The target is a TrbG/VirB9 family P-type conjugative transfer protein from Pseudomonadota, possibly a single domain of it: LIIGYRIGARGRHAPAWTPERVFDDGSKTYIQFAPDLGTTEAPPLFVIGENKQAELVNYRVQGRYYVIDRLISVAELRLGSKKQEVVRIERQRDGRS

The starting design is an 88-residue minibinder: NNDRNSVLGRVVRAIAEGDADEVIDLLDSEENFREFLRDVRRAAEQGQIDQYVNLFQYALRRFGDRLQRVFDKHPDLFSELIRILRSQ

Here is the predicted structure of the unmutated complex.
């Protein structure tokens, strides 16, 4: 079983705050941001459920990581109001990117 | 009540969709703000408060002056919100 994550921006350019990597240990999910992200650039995380509706997920901010106490299939980091910057995160069970 | 029609649920959805006007409109009503507080208190009692703290800090950073003005109109309600968020 090969587990990986696809990280993709929705716009023409990836936001400066795009995570460097996403990984899990089978129980928790870790989203790793660049070390120079700064505290003002941390976007909220949403799980994308059925009908593409965004729902909150419980997560902790630990340095340059978001730590989630479960596995996530599809999530989005969303920053802004009218012209949102969005980064989508998808867990890949068969190793596809 | 944790349904998607609760004031808390509507605020979360508005923030997720970047609809700052809807957030302000929802919380500008004293009735809605009181309902919102009940929803937040319920979430805190269920151990589900950390996600809301993160979200509300984000909203303050992004919706800045407008959101603060709503809180300034309802200072007692805002103080209660802060108490709930810090009581975890």
């Amino acid at each position: 079983l090969i587990i990986g994550y696809r990280i993709g921006a929705r716009g023409r350019h990836a936001p400066a705050w795009t995570p460097e990597r996403v990984f899990d240990d089978g129980s928790k999910t870790y989203i790793q941001f660049a070390p120079d992200l700064g505290t003002t650039e941390a976007p909220p995380l949403f799980v994308i459920g059925e009908n593409k509706q965004a729902e909150l997920v419980n997560y902790r901010v630990q340095g340059r990581y978001y730590v989630i106490d479960r596995l996530i299939s599809v999530a989005e980091l969303r920053l802004g109001s009218k012209k949102q910057e969005v980064v989508r995160i998808e867990r890949q069970r068969d190793g596809r990117s | 009540n944790n349904d998607r029609n609760s004031v808390l649920g509507r605020v979360v959805r508005a923030i997720a969709e970047g609809d700052a006007d809807e957030v302000i409109d929802l919380l500008d009503s004293e009735e809605n703000f009181r309902e919102f507080l009940r929803d937040v208190r319920r979430a805190a009692e269920q151990g589900q408060i950390d996600q809301y703290v993160n979200l509300f800090q984000y909203a303050l950073r992004r919706f800045g002056d407008r959101l603060q003005r709503v809180f300034d109109k309802h200072p007692d309600l805002f103080s209660e919100l802060i108490r709930i968020l810090r009581s975890q």

The site combines strands and loops. The target's strands supply hydrophobic side chains such as Phe46, Leu56 and Leu79, along with the charged Glu55 and Arg78, while its loops include Thr40 to Pro44, Val57 to Tyr59 and Gly80 to Gln84. All structures and outcomes here are computed, so experiments might show different effects on binding. Each trial makes swaps in the binder and is compared with the parent, the best design so far. The first parent is the starting design, which has no reliable placement on the target.

Trial 1 makes p.Arg4Asn + p.Val12Ile, and the modelled interface is essentially unchanged. The swaps remove a positive charge from a binder loop and add a little bulk to helix 1. Neither design docks convincingly, so there are no contacts to compare, and the parent stays.

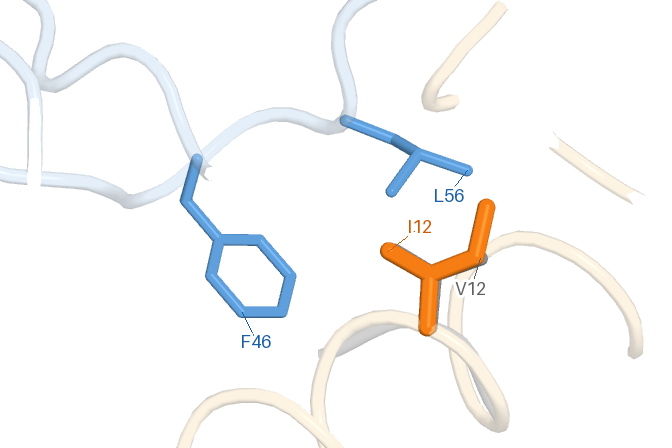
The p.Val12Ile swap near target Phe46 and Leu56, with the old side chain gray, the new one orange and target residues blue. Each close-up shows one of several predicted models, with close polar atoms joined by dashes; the description keeps to bonds found in a majority of the models.

Trial 2 tests p.Gly18Gln, which is expected to hurt. A flexible loop glycine gains a neutral polar side chain, but with no dependable pose before or after, contacts cannot explain the decline. The swap is dropped.

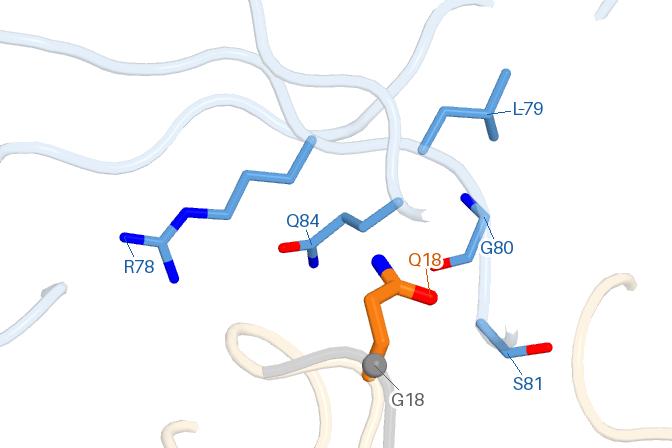
The p.Gly18Gln swap with target Arg78 to Ser81 and Gln84.

With p.Glu17Gln + p.Gln51Pro + p.Asn54His in trial 3, the modelled interface improves greatly, and the binder acquires a definite pose. On helix 4, Pro51 rests against target Leu56, Asn58 and Tyr59. The binder's His54 nestles among target Ala42, Pro44, Tyr59 and Tyr66, hydrogen bonding to both tyrosines, while its Gln17, on helix 1, only grazes target Arg78. Histidine offers both a flat ring and polar nitrogens, which plausibly suits a tyrosine-lined pocket, although no swap can be credited separately. All three pass into the new parent.

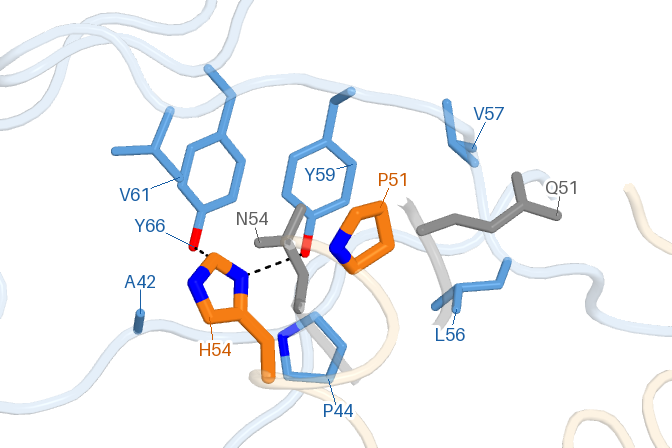
The p.Asn54His and p.Gln51Pro swaps among target Ala42, Pro44, Leu56, Tyr59 and Tyr66.

In trial 4, p.Arg4Gln + p.Gly47Ala + p.Tyr52Gly is predicted to destabilize the complex severely, and the pose is lost. In the parent, Arg4 only brushes target Gln53 and Glu55, Gly47 has no lasting contact, and Tyr52 lies against target Leu56. Glycine removes that aromatic ring and tends to loosen a helix, making it a likely contributor. The parent stands.

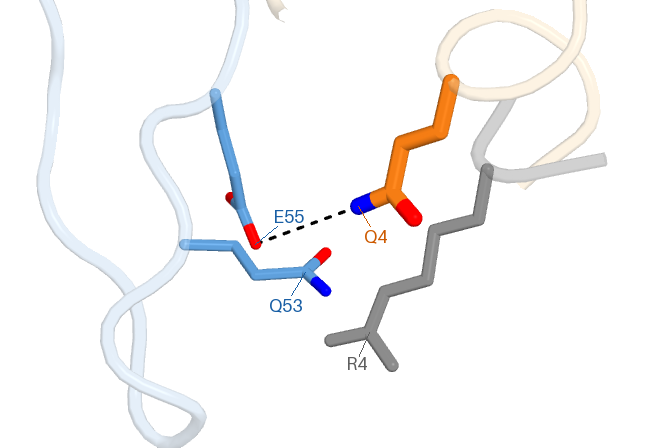
The p.Arg4Gln swap beside target Gln53 and Glu55.

Trial 5 brings p.Ala16Lys + p.His54Asn + p.Arg61Phe, and the modelled interface deteriorates sharply, leaving no trustworthy pose. The parent's Ala16 sits against target Phe46 with a backbone hydrogen bond to target Arg78, a spot that may be too tight for lysine. Asparagine gives up the binder's His54 ring, and phenylalanine replaces an arginine lightly touching target Glu41, Gly80 and Ser81. None is kept.

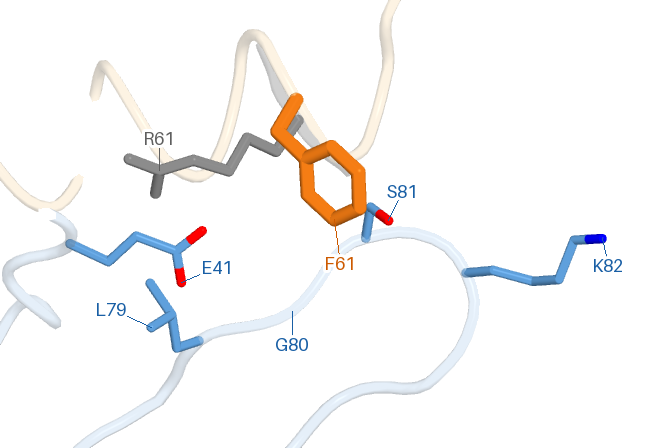
The p.Arg61Phe swap, laid onto the parent's pose, near target Glu41 and Leu79 to Lys82.

Trial 6, p.Arg13Gly + p.Ala16Pro + p.Leu55Tyr, is expected to hurt, and the binder docks differently. Its position 13 trades packing on target Gln53 for a backbone hydrogen bond with Gly80, and its position 16 moves from target Phe46 and Arg78 to Leu79. Where the binder's Leu55 covered target Phe46 and Leu56, Tyr55 meets Pro44 and hydrogen bonds to the Ala42 backbone. These contacts apparently do not repay leaving the hydrophobic patch, and the parent remains.

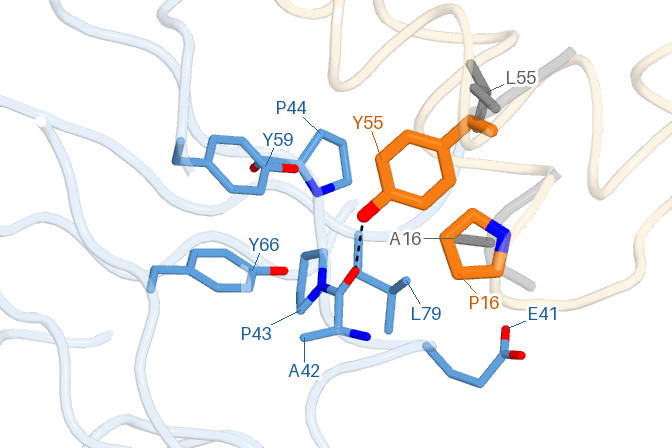
The p.Leu55Tyr and p.Ala16Pro swaps, with the parent laid onto the new pose, near target Ala42, Pro44 and Leu79.

In trial 7, p.Val40Leu + p.Asp50Ala is predicted to stabilize the complex greatly. The binder's position 40, in helix 3, has no persistent target contact either way. Its Asp50 packed against target Val61 and hydrogen bonded to that backbone, whereas Ala50 merely skims target Tyr59 and Val61. Binder Ala16 gains target Ala54, while binder Val12 loses target Phe46 and Glu55, and binder Arg13 loses target Gln53. These contacts do not explain the gain, which might come from a steadier binder fold or from no longer burying an acid. Both swaps are carried forward.

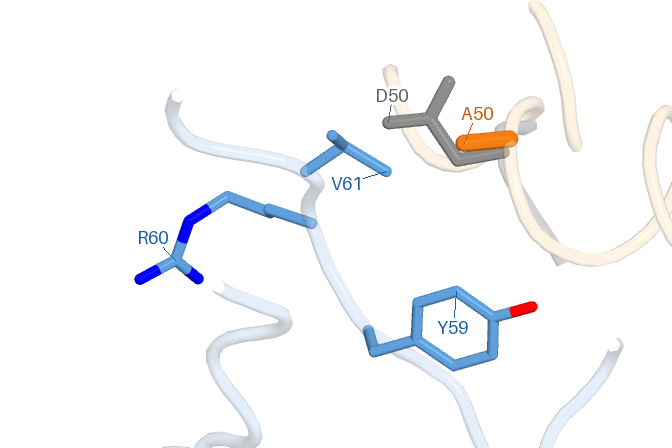
The p.Asp50Ala swap beside target Tyr59, Arg60 and Val61.

The modelled interface deteriorates in trial 8, with p.Asn5Arg + p.Val12Ala + p.Arg61Pro. The binder's position 5 stays out of contact, and shrinking its Val12 loosens the packing on target Leu56. Its Arg61 forms a salt bridge with target Glu41 in this parent, whereas proline rests on target Ser81 and may strain helix 4. Other contacts shift, including a new salt bridge from binder Arg13 to target Glu55, but evidently do not compensate. The variant is discarded.

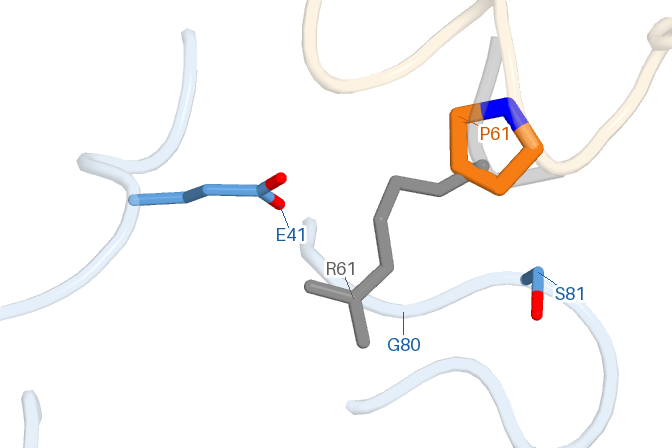
The p.Arg61Pro swap with target Glu41, Gly80 and Ser81.

Trial 9 combines p.Ala16Ile + p.His54Asn + p.Leu55Trp and is expected to hurt badly. No credible pose survives. Larger side chains replace the binder's Ala16 and Leu55, both of which meet target Phe46, so crowding is plausible even though the newcomers are hydrophobic. Losing the binder's His54 from the tyrosine pocket could matter just as much. The parent is retained.

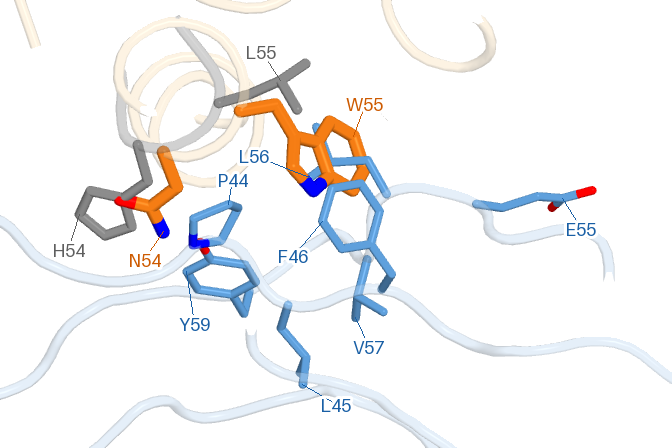
The p.His54Asn and p.Leu55Trp swaps, laid onto the parent's pose, near target Pro44, Phe46, Leu56 and Tyr59.

For trial 10, p.Tyr52Trp + p.Leu55Met + p.Arg61Val is predicted to destabilize the complex strongly, and the docking becomes uncertain. The first two swaps look conservative, yet both reshape the binder surface covering target Leu56. Valine also cannot form the salt bridge to target Glu41. Shape, charge or both may be responsible, and the swaps are set aside.

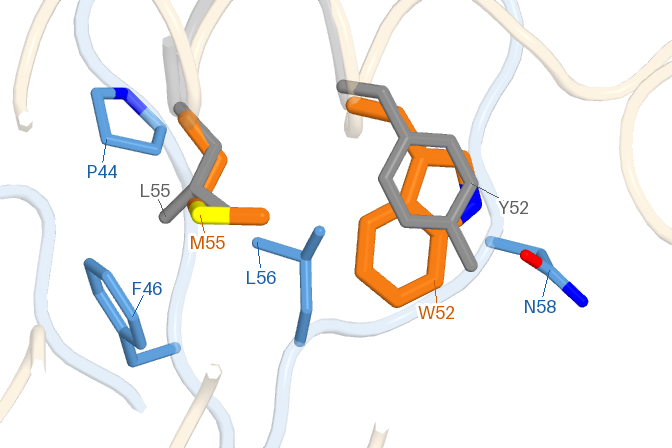
The p.Leu55Met and p.Tyr52Trp swaps near target Pro44, Phe46, Leu56 and Asn58.

Trial 11 introduces p.Leu55Gln + p.Gln57Arg + p.Tyr58Arg, and the modelled interface deteriorates greatly, with no settled pose. The parent's Gln57 makes no regular contact, but its Tyr58 lies against target Pro44, Arg78 and Leu79 and hydrogen bonds to Gln84. Arginine there would face the target's positive Arg78, while glutamine would put a polar group on target Phe46 and Leu56. Both seem poor matches, and the parent stays.

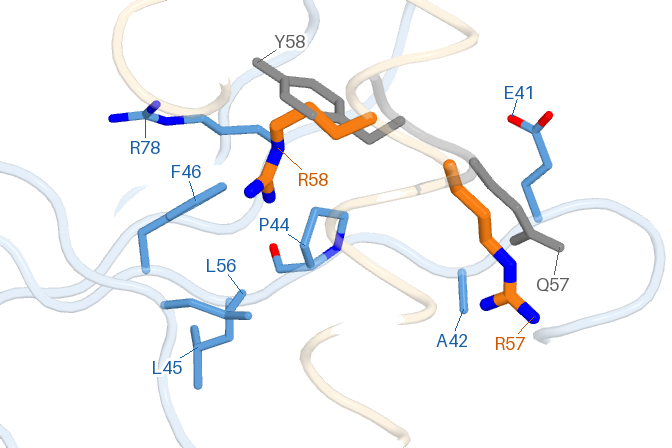
The p.Tyr58Arg and p.Gln57Arg swaps, laid onto the parent's pose, near target Pro44, Phe46 and Arg78.

In trial 12, p.Pro51Ala + p.Tyr52His + p.Arg61Ile is expected to hurt substantially, and the binder has no clear placement. Alanine and histidine offer less nonpolar surface than the binder's Pro51 and Tyr52, which share target Leu56, and isoleucine cannot pair with target Glu41. The losses may add up. None is adopted.

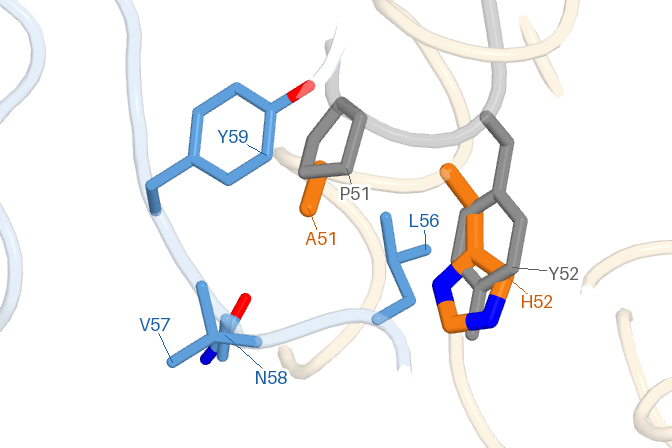
The p.Pro51Ala and p.Tyr52His swaps beside target Leu56 to Tyr59.

Trial 13 pairs p.Val7Ala + p.Arg61Pro and is predicted to destabilize the complex. The binder's position 7 stays clear of the target, while proline again exchanges the salt bridge with target Glu41 for packing on Ser81. Binder Arg4 gains a salt bridge to target Glu55, and binder Pro51 loses target Asn58. The resemblance to trial 8 points toward the proline, though it is never tested alone. The parent holds.

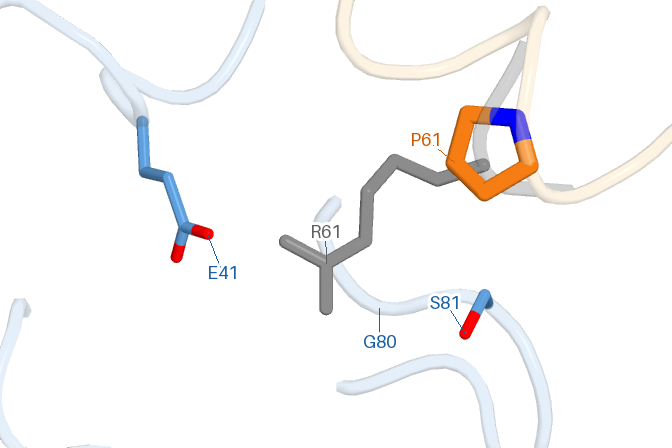
The p.Arg61Pro swap near target Glu41, Gly80 and Ser81.

With p.Gly18Glu in trial 14, the modelled interface improves. The binder's loop glycine had no consistent contact, but glutamate forms a salt bridge with target Arg78 and a hydrogen bond to Gln84. As a lone swap it earns the credit, even though binder Gln48 and Pro51 lose their packing on target Asn58. Charge pairing is the likely reason, although the glutamine of trial 2 was tested in an undocked parent and is no clean comparison. Glu18 joins the new parent.

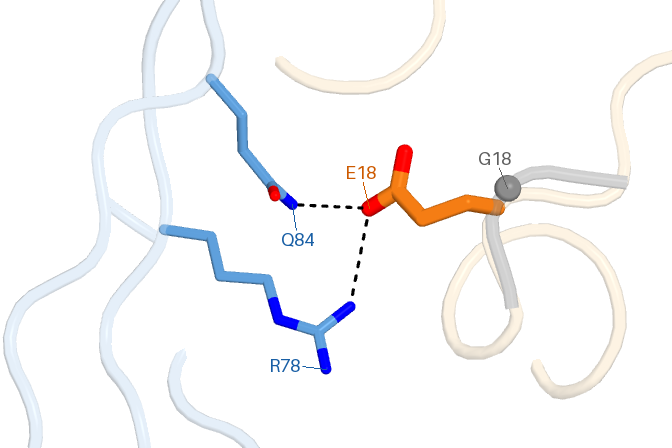
The p.Gly18Glu swap with target Arg78 and Gln84.

Trial 15 applies p.Leu55Asp + p.Tyr58Gly + p.Arg62Ala, which is expected to hurt severely and leaves no reliable pose. Aspartate would bring a charge onto target Phe46 and Leu56, and glycine removes the binder's Tyr58 ring. Alanine probably cannot match the reach of binder Arg62, which lies along target Ser81 and Gln84 and hydrogen bonds to the Ser81 backbone. All three are dropped.

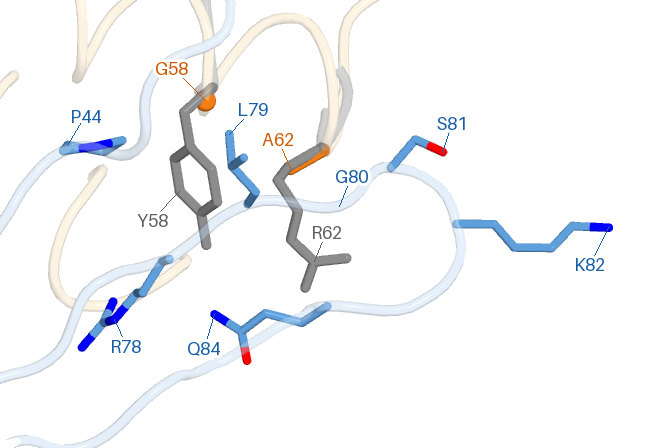
The p.Arg62Ala and p.Tyr58Gly swaps, laid onto the parent's pose, near target Pro44, Arg78, Ser81 and Gln84.

In trial 16, p.Arg4Lys + p.Ala50Arg + p.Pro51Arg is predicted to destabilize the complex. Lysine loses the salt bridge between the parent's Arg4 and target Glu55. The binder's Arg50 now packs against target Val61, and its Arg51 keeps target Leu56 and Tyr59 while adding Asn58 and a hydrogen bond to the Val57 backbone. The lost bridge, or the cost of confining long charged side chains, may outweigh these additions. The parent is kept.

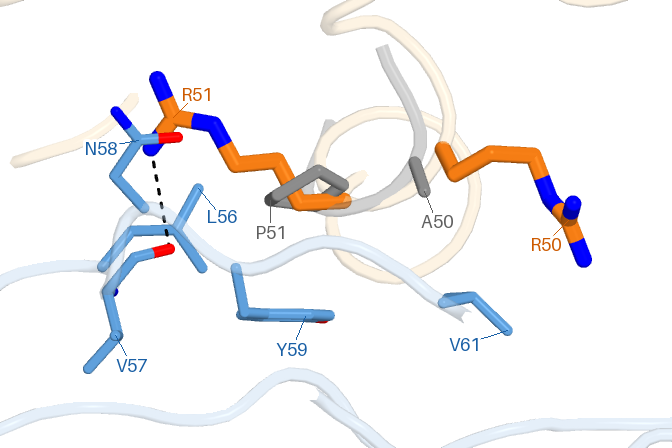
The p.Pro51Arg and p.Ala50Arg swaps beside target Leu56 to Tyr59 and Val61.

The modelled interface deteriorates sharply with trial 17, p.Ala16Arg + p.Gln17Leu + p.Pro51Ile, and the pose disappears. The parent's Gln17 only grazes target Gln53, but its Ala16 fits against target Phe46 and Ala54 near Arg78, where arginine could be both crowded and repelled. Isoleucine also alters the shape presented to target Leu56 and Tyr59. The swaps go no further.

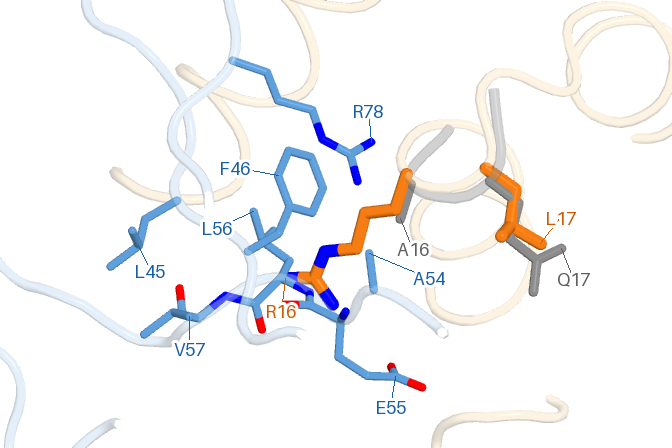
The p.Ala16Arg and p.Gln17Leu swaps, laid onto the parent's pose, near target Phe46, Ala54 and Arg78.

Trial 18, p.His54Tyr + p.Leu55Lys + p.Tyr58Phe, is expected to hurt greatly, with no convincing pose. Tyrosine may not fit where the binder's His54 bonds to target Tyr59 and Tyr66. Lysine brings charge to the hydrophobic patch, and phenylalanine lacks the hydroxyl available for bonding to target Gln84. The parent remains.

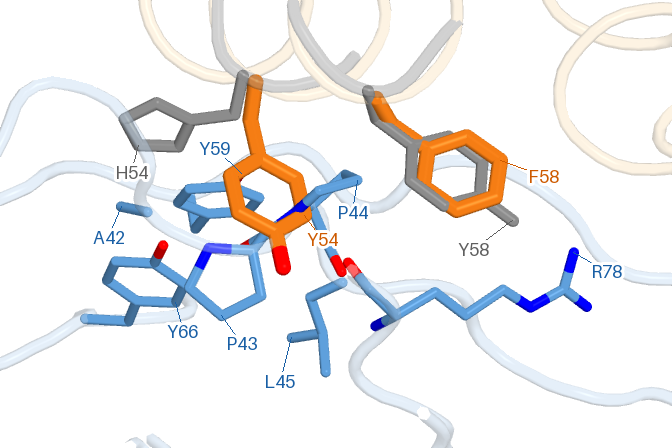
The p.His54Tyr and p.Tyr58Phe swaps, laid onto the parent's pose, near target Pro44, Tyr59, Tyr66 and Arg78.

The best design overall comes from trial 14. It carries p.Glu17Gln + p.Gly18Glu + p.Val40Leu + p.Asp50Ala + p.Gln51Pro + p.Asn54His, and its modelled interface is confidently placed and greatly improved over the start.

Its sequence is: NNDRNSVLGRVVRAIAQEDADEVIDLLDSEENFREFLRDLRRAAEQGQIAPYVHLFQYALRRFGDRLQRVFDKHPDLFSELIRILRSQ

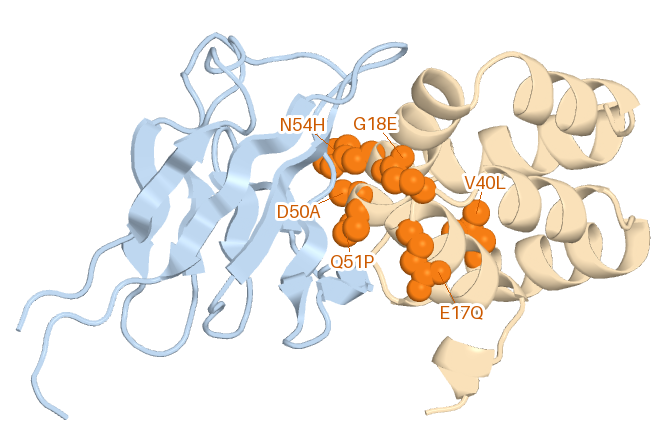
The whole final complex, with the target pale blue, the binder pale orange and side chains that differ from the start as orange spheres.

The predictions favor a binder whose helix 4 carries most of the interface. That means compact Pro51, aromatic Tyr52 and aliphatic Leu55 over target Leu56, with the binder's Leu55 also reaching target Phe46. It also means a ring able to hydrogen bond at binder positions 54 and 58: histidine for target Tyr59 and Tyr66, and tyrosine for target Pro44, Leu79 and Gln84. On helix 1, they favor Val12 against target Leu56 and a small Ala16 against target Phe46.

Around this core, the favored charges complement the target. Binder Glu18 pairs with target Arg78, binder Arg61 with target Glu41 and binder Arg4 with target Glu55, while binder Arg62 reaches the target's Ser81 backbone. Binder Leu40 and Ala50 are favored as a pair, for reasons the contacts leave open.

The predictions argue against bulk at binder position 16, polar or oversized side chains at 55, loss of the rings at 52, 54 and 58, and uncharged replacements at 61. Only Glu18 shows its predicted benefit in isolation, so the other preferences remain inferences from swaps made together.